A tryptophan, flanked by leucines on a helix and close to a strip of acidic side chains, marks the site where a nanobody (VHH) meets a PilT protein domain protein from Anabaena. Every structure and every effect on binding described here is computed, and none is measured.

Target sequence: MKYLLDTCVISEYVKKQPNQQVINWIDEQKESSLFISIITIAEIKKGIVKIEKSQPSRYQKLEQWLQKLAQRFKNRTLPLNENILDTWAKICGQSEAQGKKLPIMDSLIAATASAPPKNRKAKLRGG

Starting nanobody: QVQLVESGGGLVQAGGSLRLSCAASGSTSSISARGWYRQAPGKERELVAAIYDDGSIEYADSVKGRFTISRDNAKNTVYLQMNSLKPEDTAVYYCNFRRESMLSMEPYYKNYWGKGTPVTVSS

Co-folded model of the target and the binder:
Amino acid sequence: MKYLLDTCVISEYVKKQPNQQVINWIDEQKESSLFISIITIAEIKKGIVKIEKSQPSRYQKLEQWLQKLAQRFKNRTLPLNENILDTWAKICGQSEAQGKKLPIMDSLIAATASAPPKNRKAKLRGG
Amino acid sequence: QVQLVESGGGLVQAGGSLRLSCAASGSTSSISARGWYRQAPGKERELVAAIYDDGSIEYADSVKGRFTISRDNAKNTVYLQMNSLKPEDTAVYYCNFRRESMLSMEPYYKNYWGKGTPVTVSS
């Protein structure tokens, strides 16, 4: 089973008071079955940039952690492409027609998980 | 979660042999160390033998040359061959698996323990 981890799940490793059940669940999976979206990398970078001046020591620790994450997921970071954006438009268009507007980053991650990739299926299972 | 079940303990005369087995079920991803500990009555639990994921092996000085640790990855099983047993080897033997966290900012290990298998070596 392959899993696409959303930003909230993977960010648990860097919380000041992490949910240990979430961390244990991730650590129990085969690493080769875990994927992240390029959007998750961007969201993490945005959060790190926000604290560069106000928390420079934590900024440096988070930058080092992001480098570790990027290296470990070098071949398991899913791109944003036209197929995913087509899927995103369908998901969001159908949701808005039913009166529900999805947050853009969550819907892009959902479209990444739902889009028919040429050779894989990802499924999110959070703790 | 990893569940560990030990077997192979019992009563044996000094000089005899026993082979302990530890079968693991559940996820064994990121397990960095597998081993055996023992606790004699009134004593603290002590390391007997460990196999690390880099293939290195560690033995307590008191068992070197008499005990051999091995593993069968296909069966998720760790063995302890105990030869030339002495009365001082009498203890409850515990299997231990240690998982290393994949992405923690600080090193973090989670230990899993079996319920133990008693070994009694009579004179």

Numbering runs sequentially along each chain and follows no antibody scheme. Edits are always to the nanobody. Each candidate is made from, and compared with, the parent sequence, meaning the best design so far.

In CDR3, R99 lies against the target's D27 and E28 and forms a salt bridge with E28, while M105 nestles among the target's V14, K61, L62 and W65. What do R99H and M105L do together?

Prediction: The candidate ranks far worse, and no reliable complex emerges. Histidine is shorter than arginine and mostly uncharged, so losing the salt bridge is a plausible cause, but the two edits cannot be separated here.

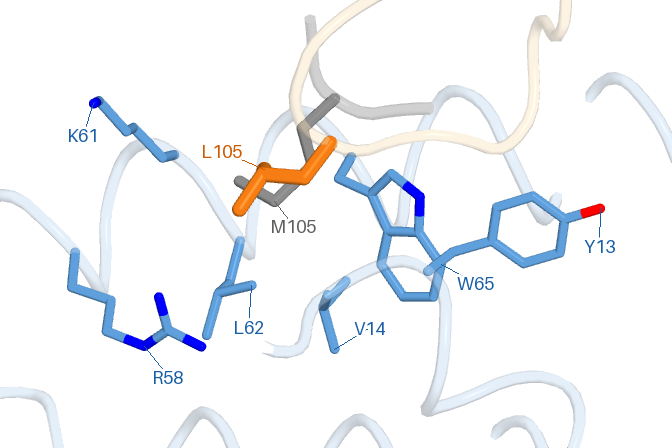
M105L beside the target's V14, K61, L62 and W65, with the old side chain gray, the new one orange and target residues blue. Only one of the repeated predictions is pictured each time, with dashes for its possible hydrogen bonds; the text goes by what most predictions agree on, which may be fewer bonds.

M102, in CDR3, touches the target's I26, D27, E31 and L34, and its backbone hydrogen-bonds to D27. How does M102L fare?

Prediction: It ranks about the same, and the parent sequence stays. Leucine keeps the backbone bond and rests on the target's E31 and R72, suggesting that either medium-sized hydrophobic side chain can serve.

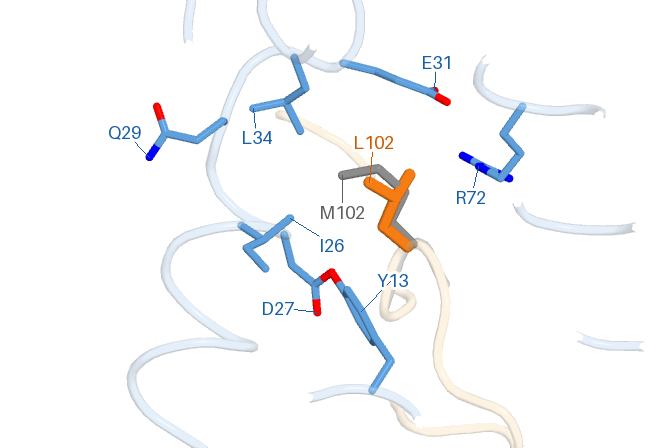
M102L with the target's I26, D27, E31, L34 and R72.

Also in CDR3, S101 hydrogen-bonds to the target's D27, and S104 makes a backbone hydrogen bond to the target's K68. What follows from S101T with S104R?

Prediction: The pair is computed to be highly unfavorable, leaving the nanobody without a well-defined position. Threonine keeps a hydroxyl but adds a branch, and arginine brings bulk and positive charge near a lysine. Either could disturb the loop.

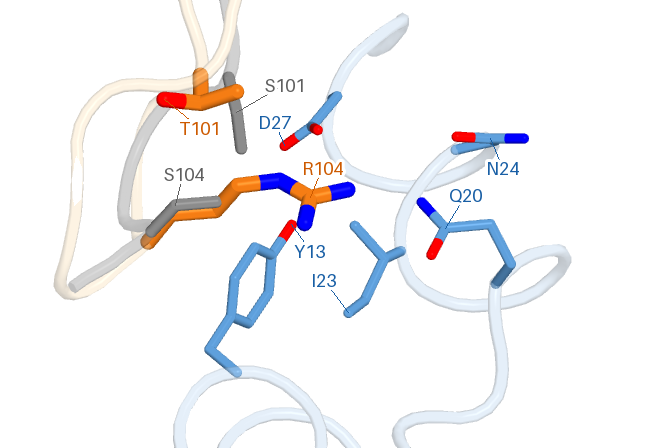
S101T and S104R near the target's Y13, Q20, I23, N24 and D27.

S101N and M102E replace the serine bonded to the target's D27 and the methionine lying across its I26, D27, E31 and L34. How does this candidate compare?

Prediction: It ranks far worse, with no dependable binding mode. Glutamate would put a negative charge beside two target acids and remove hydrophobic contact, though the asparagine may share the blame.

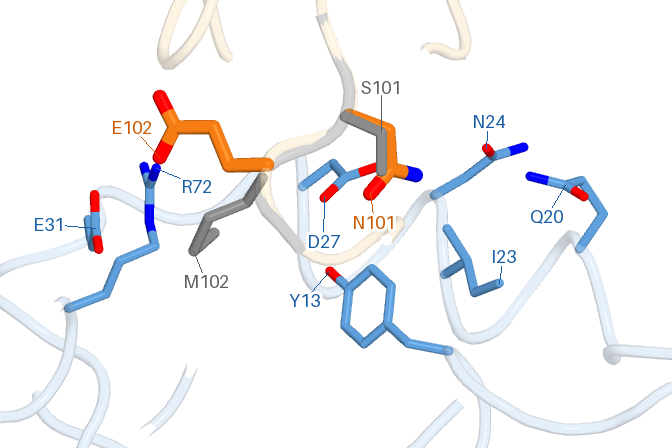
S101N and M102E near the target's Y13, N24, D27, E31 and R72.

L103 of CDR3 contacts the target's Y13, L69 and R72, with a backbone hydrogen bond to W65. Its neighbor S104 bonds through the backbone to the target's K68. What is the effect of L103E plus S104L?

Prediction: The edits are predicted to impair binding severely, and no trustworthy interface forms. Burying a carboxylate in largely hydrophobic surroundings is probably costly; the share of S104L is unknown.

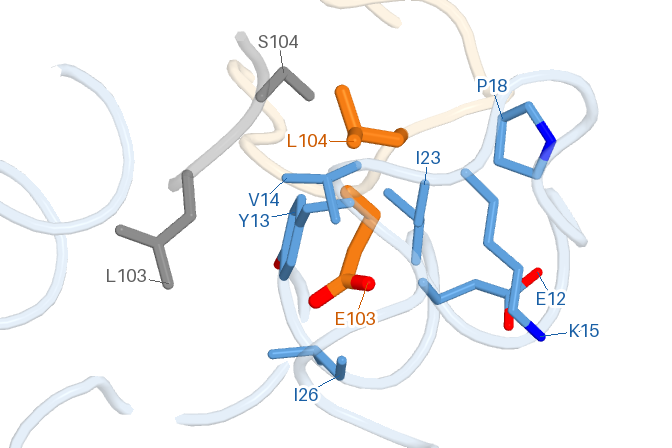
L103E and S104L near the target's Y13, V14, I23 and I26.

M102L now comes with L103F. The old methionine touches the target's I26, D27, E31 and L34, and the old leucine its Y13, L69 and R72. Where does the combination rank?

Prediction: It ranks better and becomes the parent sequence. F103 keeps the backbone bond to W65 and extends its contacts to the target's I10, I26, E31, L34 and F73. L102 rests on I26 and D27, with backbone bonds to D27 and R72, while the nanobody's S29 loses a hydrogen bond to the target's E28 backbone. Since M102L alone makes little difference, the gain probably comes from the phenyl ring filling a hydrophobic pocket more completely.

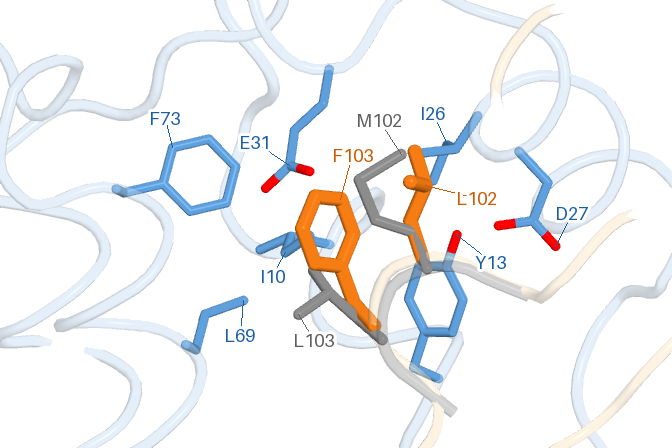
M102L and L103F with the target's I10, Y13, I26, D27, E31, L69 and F73.

F103 sits in that pocket, and M105 lies on the target's V14, K61, L62 and W65. What happens with F103R and M105Y?

Prediction: This candidate ranks far worse and has no settled placement on the target. Arginine would carry a charge into the pocket, close to the target's R72, and tyrosine may be too bulky for the methionine's place. Neither is tested alone.

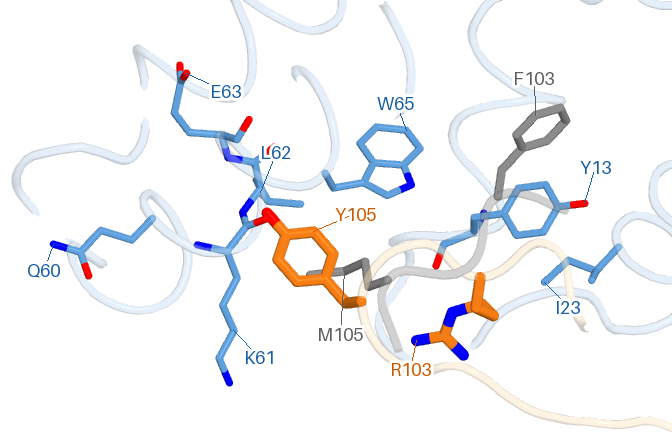
F103R and M105Y near the target's Y13, K61, L62 and W65.

The nanobody's E58, in CDR2, has no consistent contact with the target. What does E58D do?

Prediction: The edit is computed to be neutral and is not kept. Aspartate makes no consistent contact either, so shortening this side chain while preserving its charge seems to matter little.

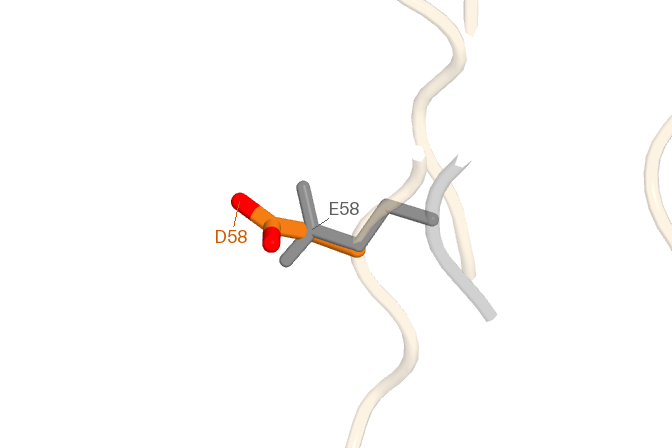
E58D, with no target residue close enough to be drawn.

S101 bonds to the target's D27, and L102 leans on its I26 and D27 while making backbone bonds to D27 and R72. How do S101H and L102F perform?

Prediction: They are predicted to impair binding greatly, with no reliable complex to inspect. Adjacent new rings may crowd the loop just before F103, and the serine hydroxyl is gone as well.

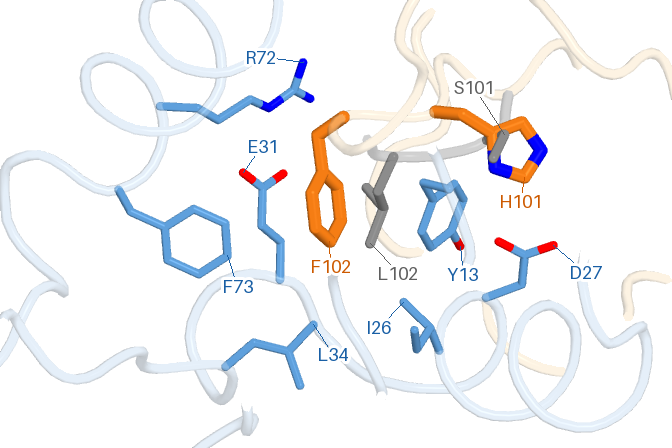
S101H and L102F with the target's Y13, I26, D27, E31, L34 and R72.

In CDR1, the nanobody's S30 only grazes the target's D27 and Q29. What comes of S30N?

Prediction: The edit is computed to be favorable and joins the parent sequence. N30 hydrogen-bonds to the backbone of both target residues, and the nanobody's S29 regains its bond to the target's E28 backbone. The longer amide side chain apparently spans a gap that serine cannot.

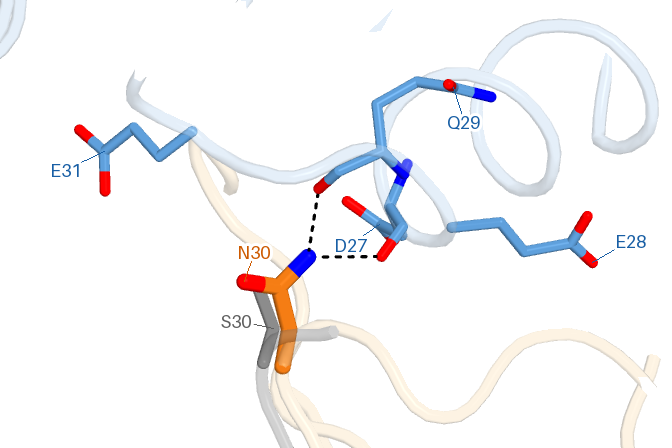
S30N beside the target's D27, E28, Q29 and E31.

In this parent sequence, M105 touches the target's V14, K61 and W65. How does M105L fare on its own?

Prediction: It ranks level with the parent sequence, which keeps methionine. Leucine retains V14 and W65 but loses K61, so the hydrophobic contacts may be the ones that count. This also points to R99H as the likelier problem in the earlier pair, although the parent sequence has since changed.

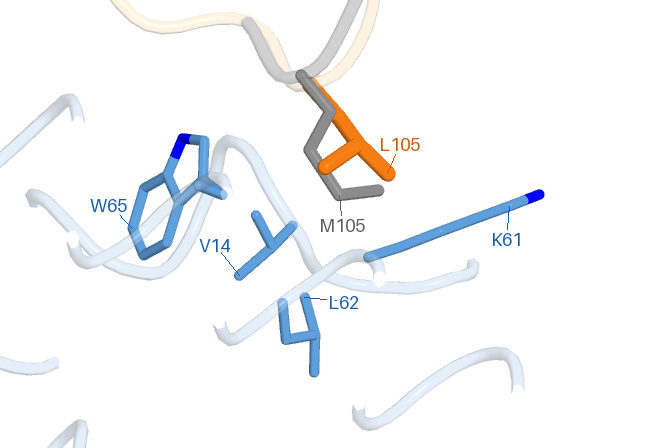
M105L with the target's V14, K61, L62 and W65.

R99 rests against the target's D27 and E28, and S104 now just brushes its Y13 and W65. What do R99K and S104M bring?

Prediction: The candidate ranks far worse, and its placement is uncertain. Lysine preserves the positive charge, so charge alone does not secure this pair. Arginine's flat guanidinium group may matter, or methionine may not fit at 104.

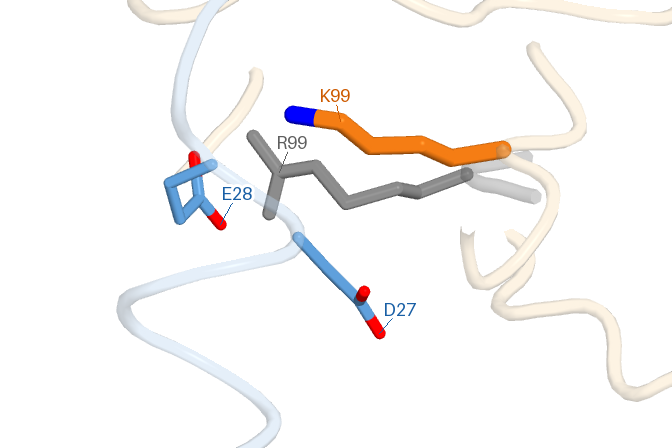
R99K next to the target's D27 and E28.

S101A removes the hydroxyl bonded to the target's D27, and F103L restores leucine where the ring contacts I10, Y13, L69, F73 and their neighbors. What is the result?

Prediction: The combination is computed to be strongly unfavorable and yields no dependable interface. Leucine at 103 supports a complex in the starting design, so the damage may come from giving up pocket filling and a hydrogen bond at once.

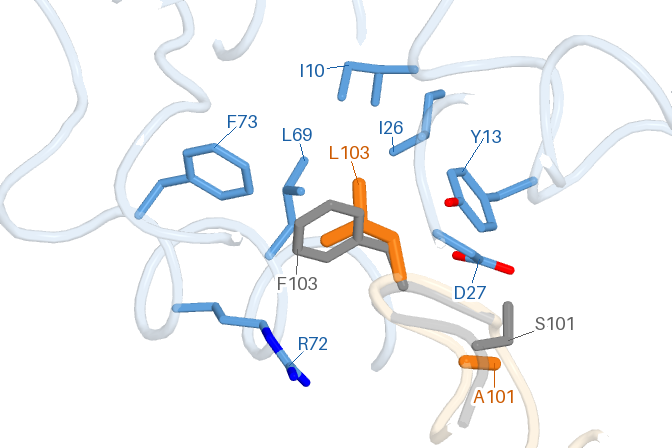
S101A and F103L with the target's I10, Y13, I26, D27, L69 and F73.

The nanobody's S27, in CDR1, touches the target's E28 and hydrogen-bonds to its backbone, while M105 covers the target's V14, K61 and W65. How do S27D and M105S compare with the parent sequence?

Prediction: They rank far worse, with no consistent binding mode. Aspartate could repel E28, and serine offers little to the hydrophobic patch that methionine and leucine both occupy. Either or both may be responsible.

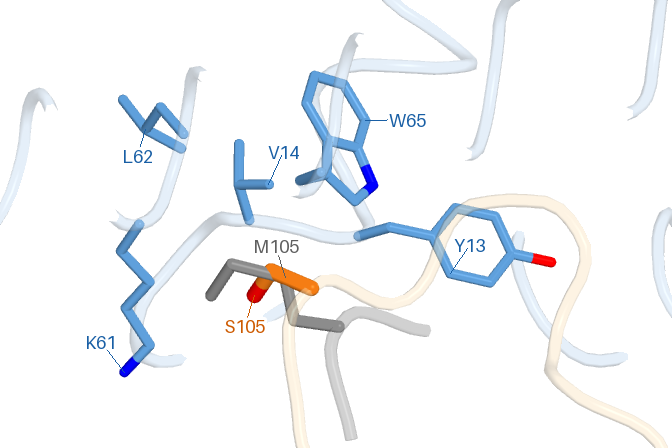
M105S with the target's Y13, V14, K61, L62 and W65.

S101A is paired with L102M. The serine bonds to the target's D27, and the leucine contacts its I26, D27 and E31, with backbone bonds to D27 and R72. What changes?

Prediction: The edits are predicted to impair binding, though a complex still forms. A101 only skims Y13 and D27. M102 keeps both backbone bonds and trades I26 for L34, and the nanobody's S29 loses contact with the target's Q29. Methionine and leucine rank alike at 102 in the starting design, so the missing hydroxyl is the likelier cause.

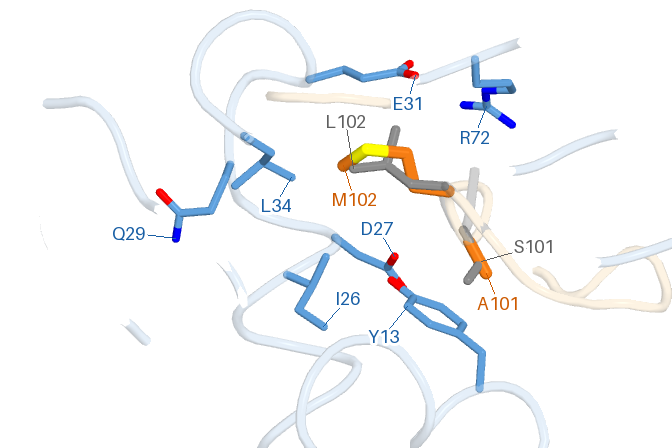
S101A and L102M with the target's Y13, I26, D27, E31, L34 and R72.

F103 is surrounded by the target's I10, Y13, I26, E31, L34, L69, R72 and F73. How does the pocket respond to F103W?

Prediction: The candidate ranks worse. Tryptophan keeps those contacts, reaches the target's L5 and adds a hydrogen bond to E31, but the nanobody's L102 loses its backbone bond to R72. The contacts alone do not explain the drop; the larger ring may strain the fit of the loop.

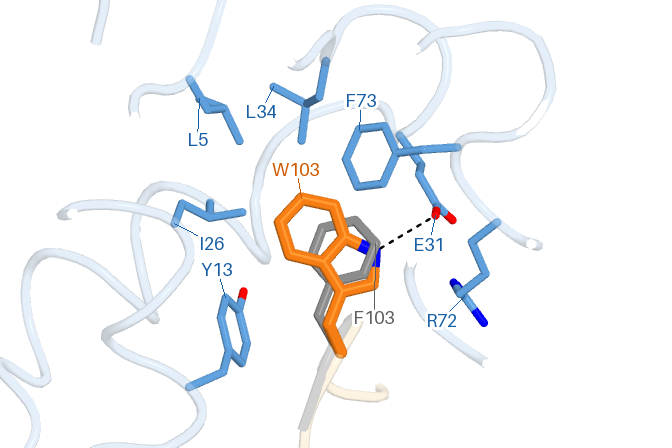
F103W among the target's L5, Y13, I26, E31, L34, R72 and F73.

S101, the hydrogen-bond partner of the target's D27, is edited alone. What does S101D do?

Prediction: It is computed to be highly unfavorable. D101 lies against the target's Y13 and D27, replacing the hydrogen bond with two negative charges at close range. L102 also loses the target's E31, and the nanobody's S29 loses the target's Q29. Charge repulsion is the probable cause.

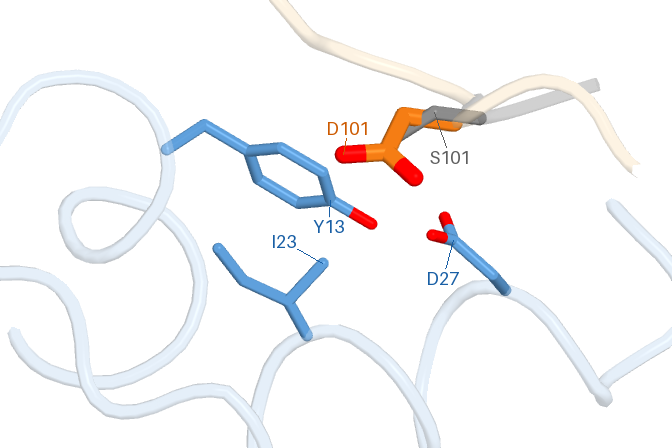
S101D beside the target's Y13, I23 and D27.

In CDR1, the nanobody's S29 bonds to the target's E28 backbone and touches its Q29, while A33 has no lasting target contact. What follows from S29N with A33S?

Prediction: The pair is predicted to improve binding and is carried forward. N29 keeps the hydrogen bond and spreads across the target's E28, Q29 and K30, whereas S33 stays out of steady contact. The broader contact of asparagine is a plausible reason, but an indirect effect of A33S cannot be excluded.

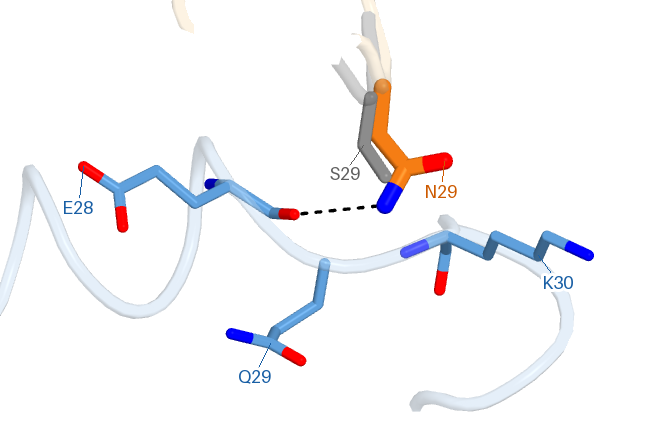
S29N with the target's E28, Q29 and K30.

The best design overall carries S29N, S30N, A33S, M102L and L103F. It ranks far better than the starting nanobody, and its interface is modelled with confidence.

Final nanobody: QVQLVESGGGLVQAGGSLRLSCAASGSTNNISSRGWYRQAPGKERELVAAIYDDGSIEYADSVKGRFTISRDNAKNTVYLQMNSLKPEDTAVYYCNFRRESLFSMEPYYKNYWGKGTPVTVSS

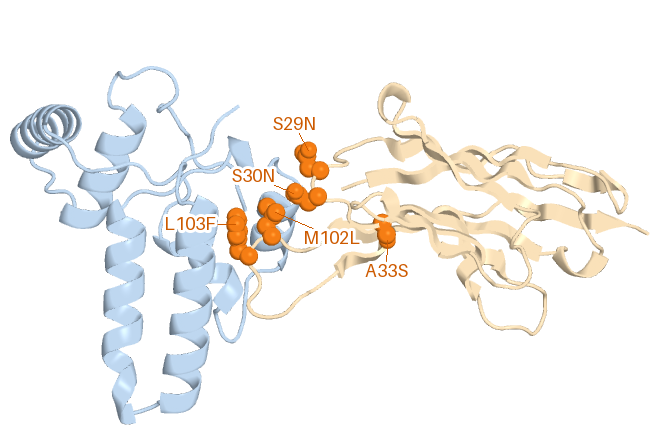
The whole final complex, with the target pale blue, the nanobody pale orange and side chains that differ from the start as orange spheres.

The predictions favor a CDR3 that fills the target's hydrophobic pocket around I10, Y13, I26, L34, L69 and F73. Phenylalanine at nanobody position 103 suits it best among the residues tried: leucine reaches less of it, and tryptophan ranks worse despite added contacts. Leucine or methionine serves at 102, where the backbone bonds to the target's D27, and at 105, against the target's V14 and W65.

Along the target's polar stretch from D27 to K30, the predictions favor neutral hydrogen-bonding side chains: serine at nanobody position 101, asparagine at 30 and probably asparagine at 29. The nanobody's S27, R99 and S104 are safest left alone, although they are only ever changed in pairs. The clearest thing to avoid is an acid at 101, facing the target's D27. With less certainty, the predictions also disfavor acids at nanobody positions 27 and 102, either charge at 103, and much larger or smaller side chains at 105.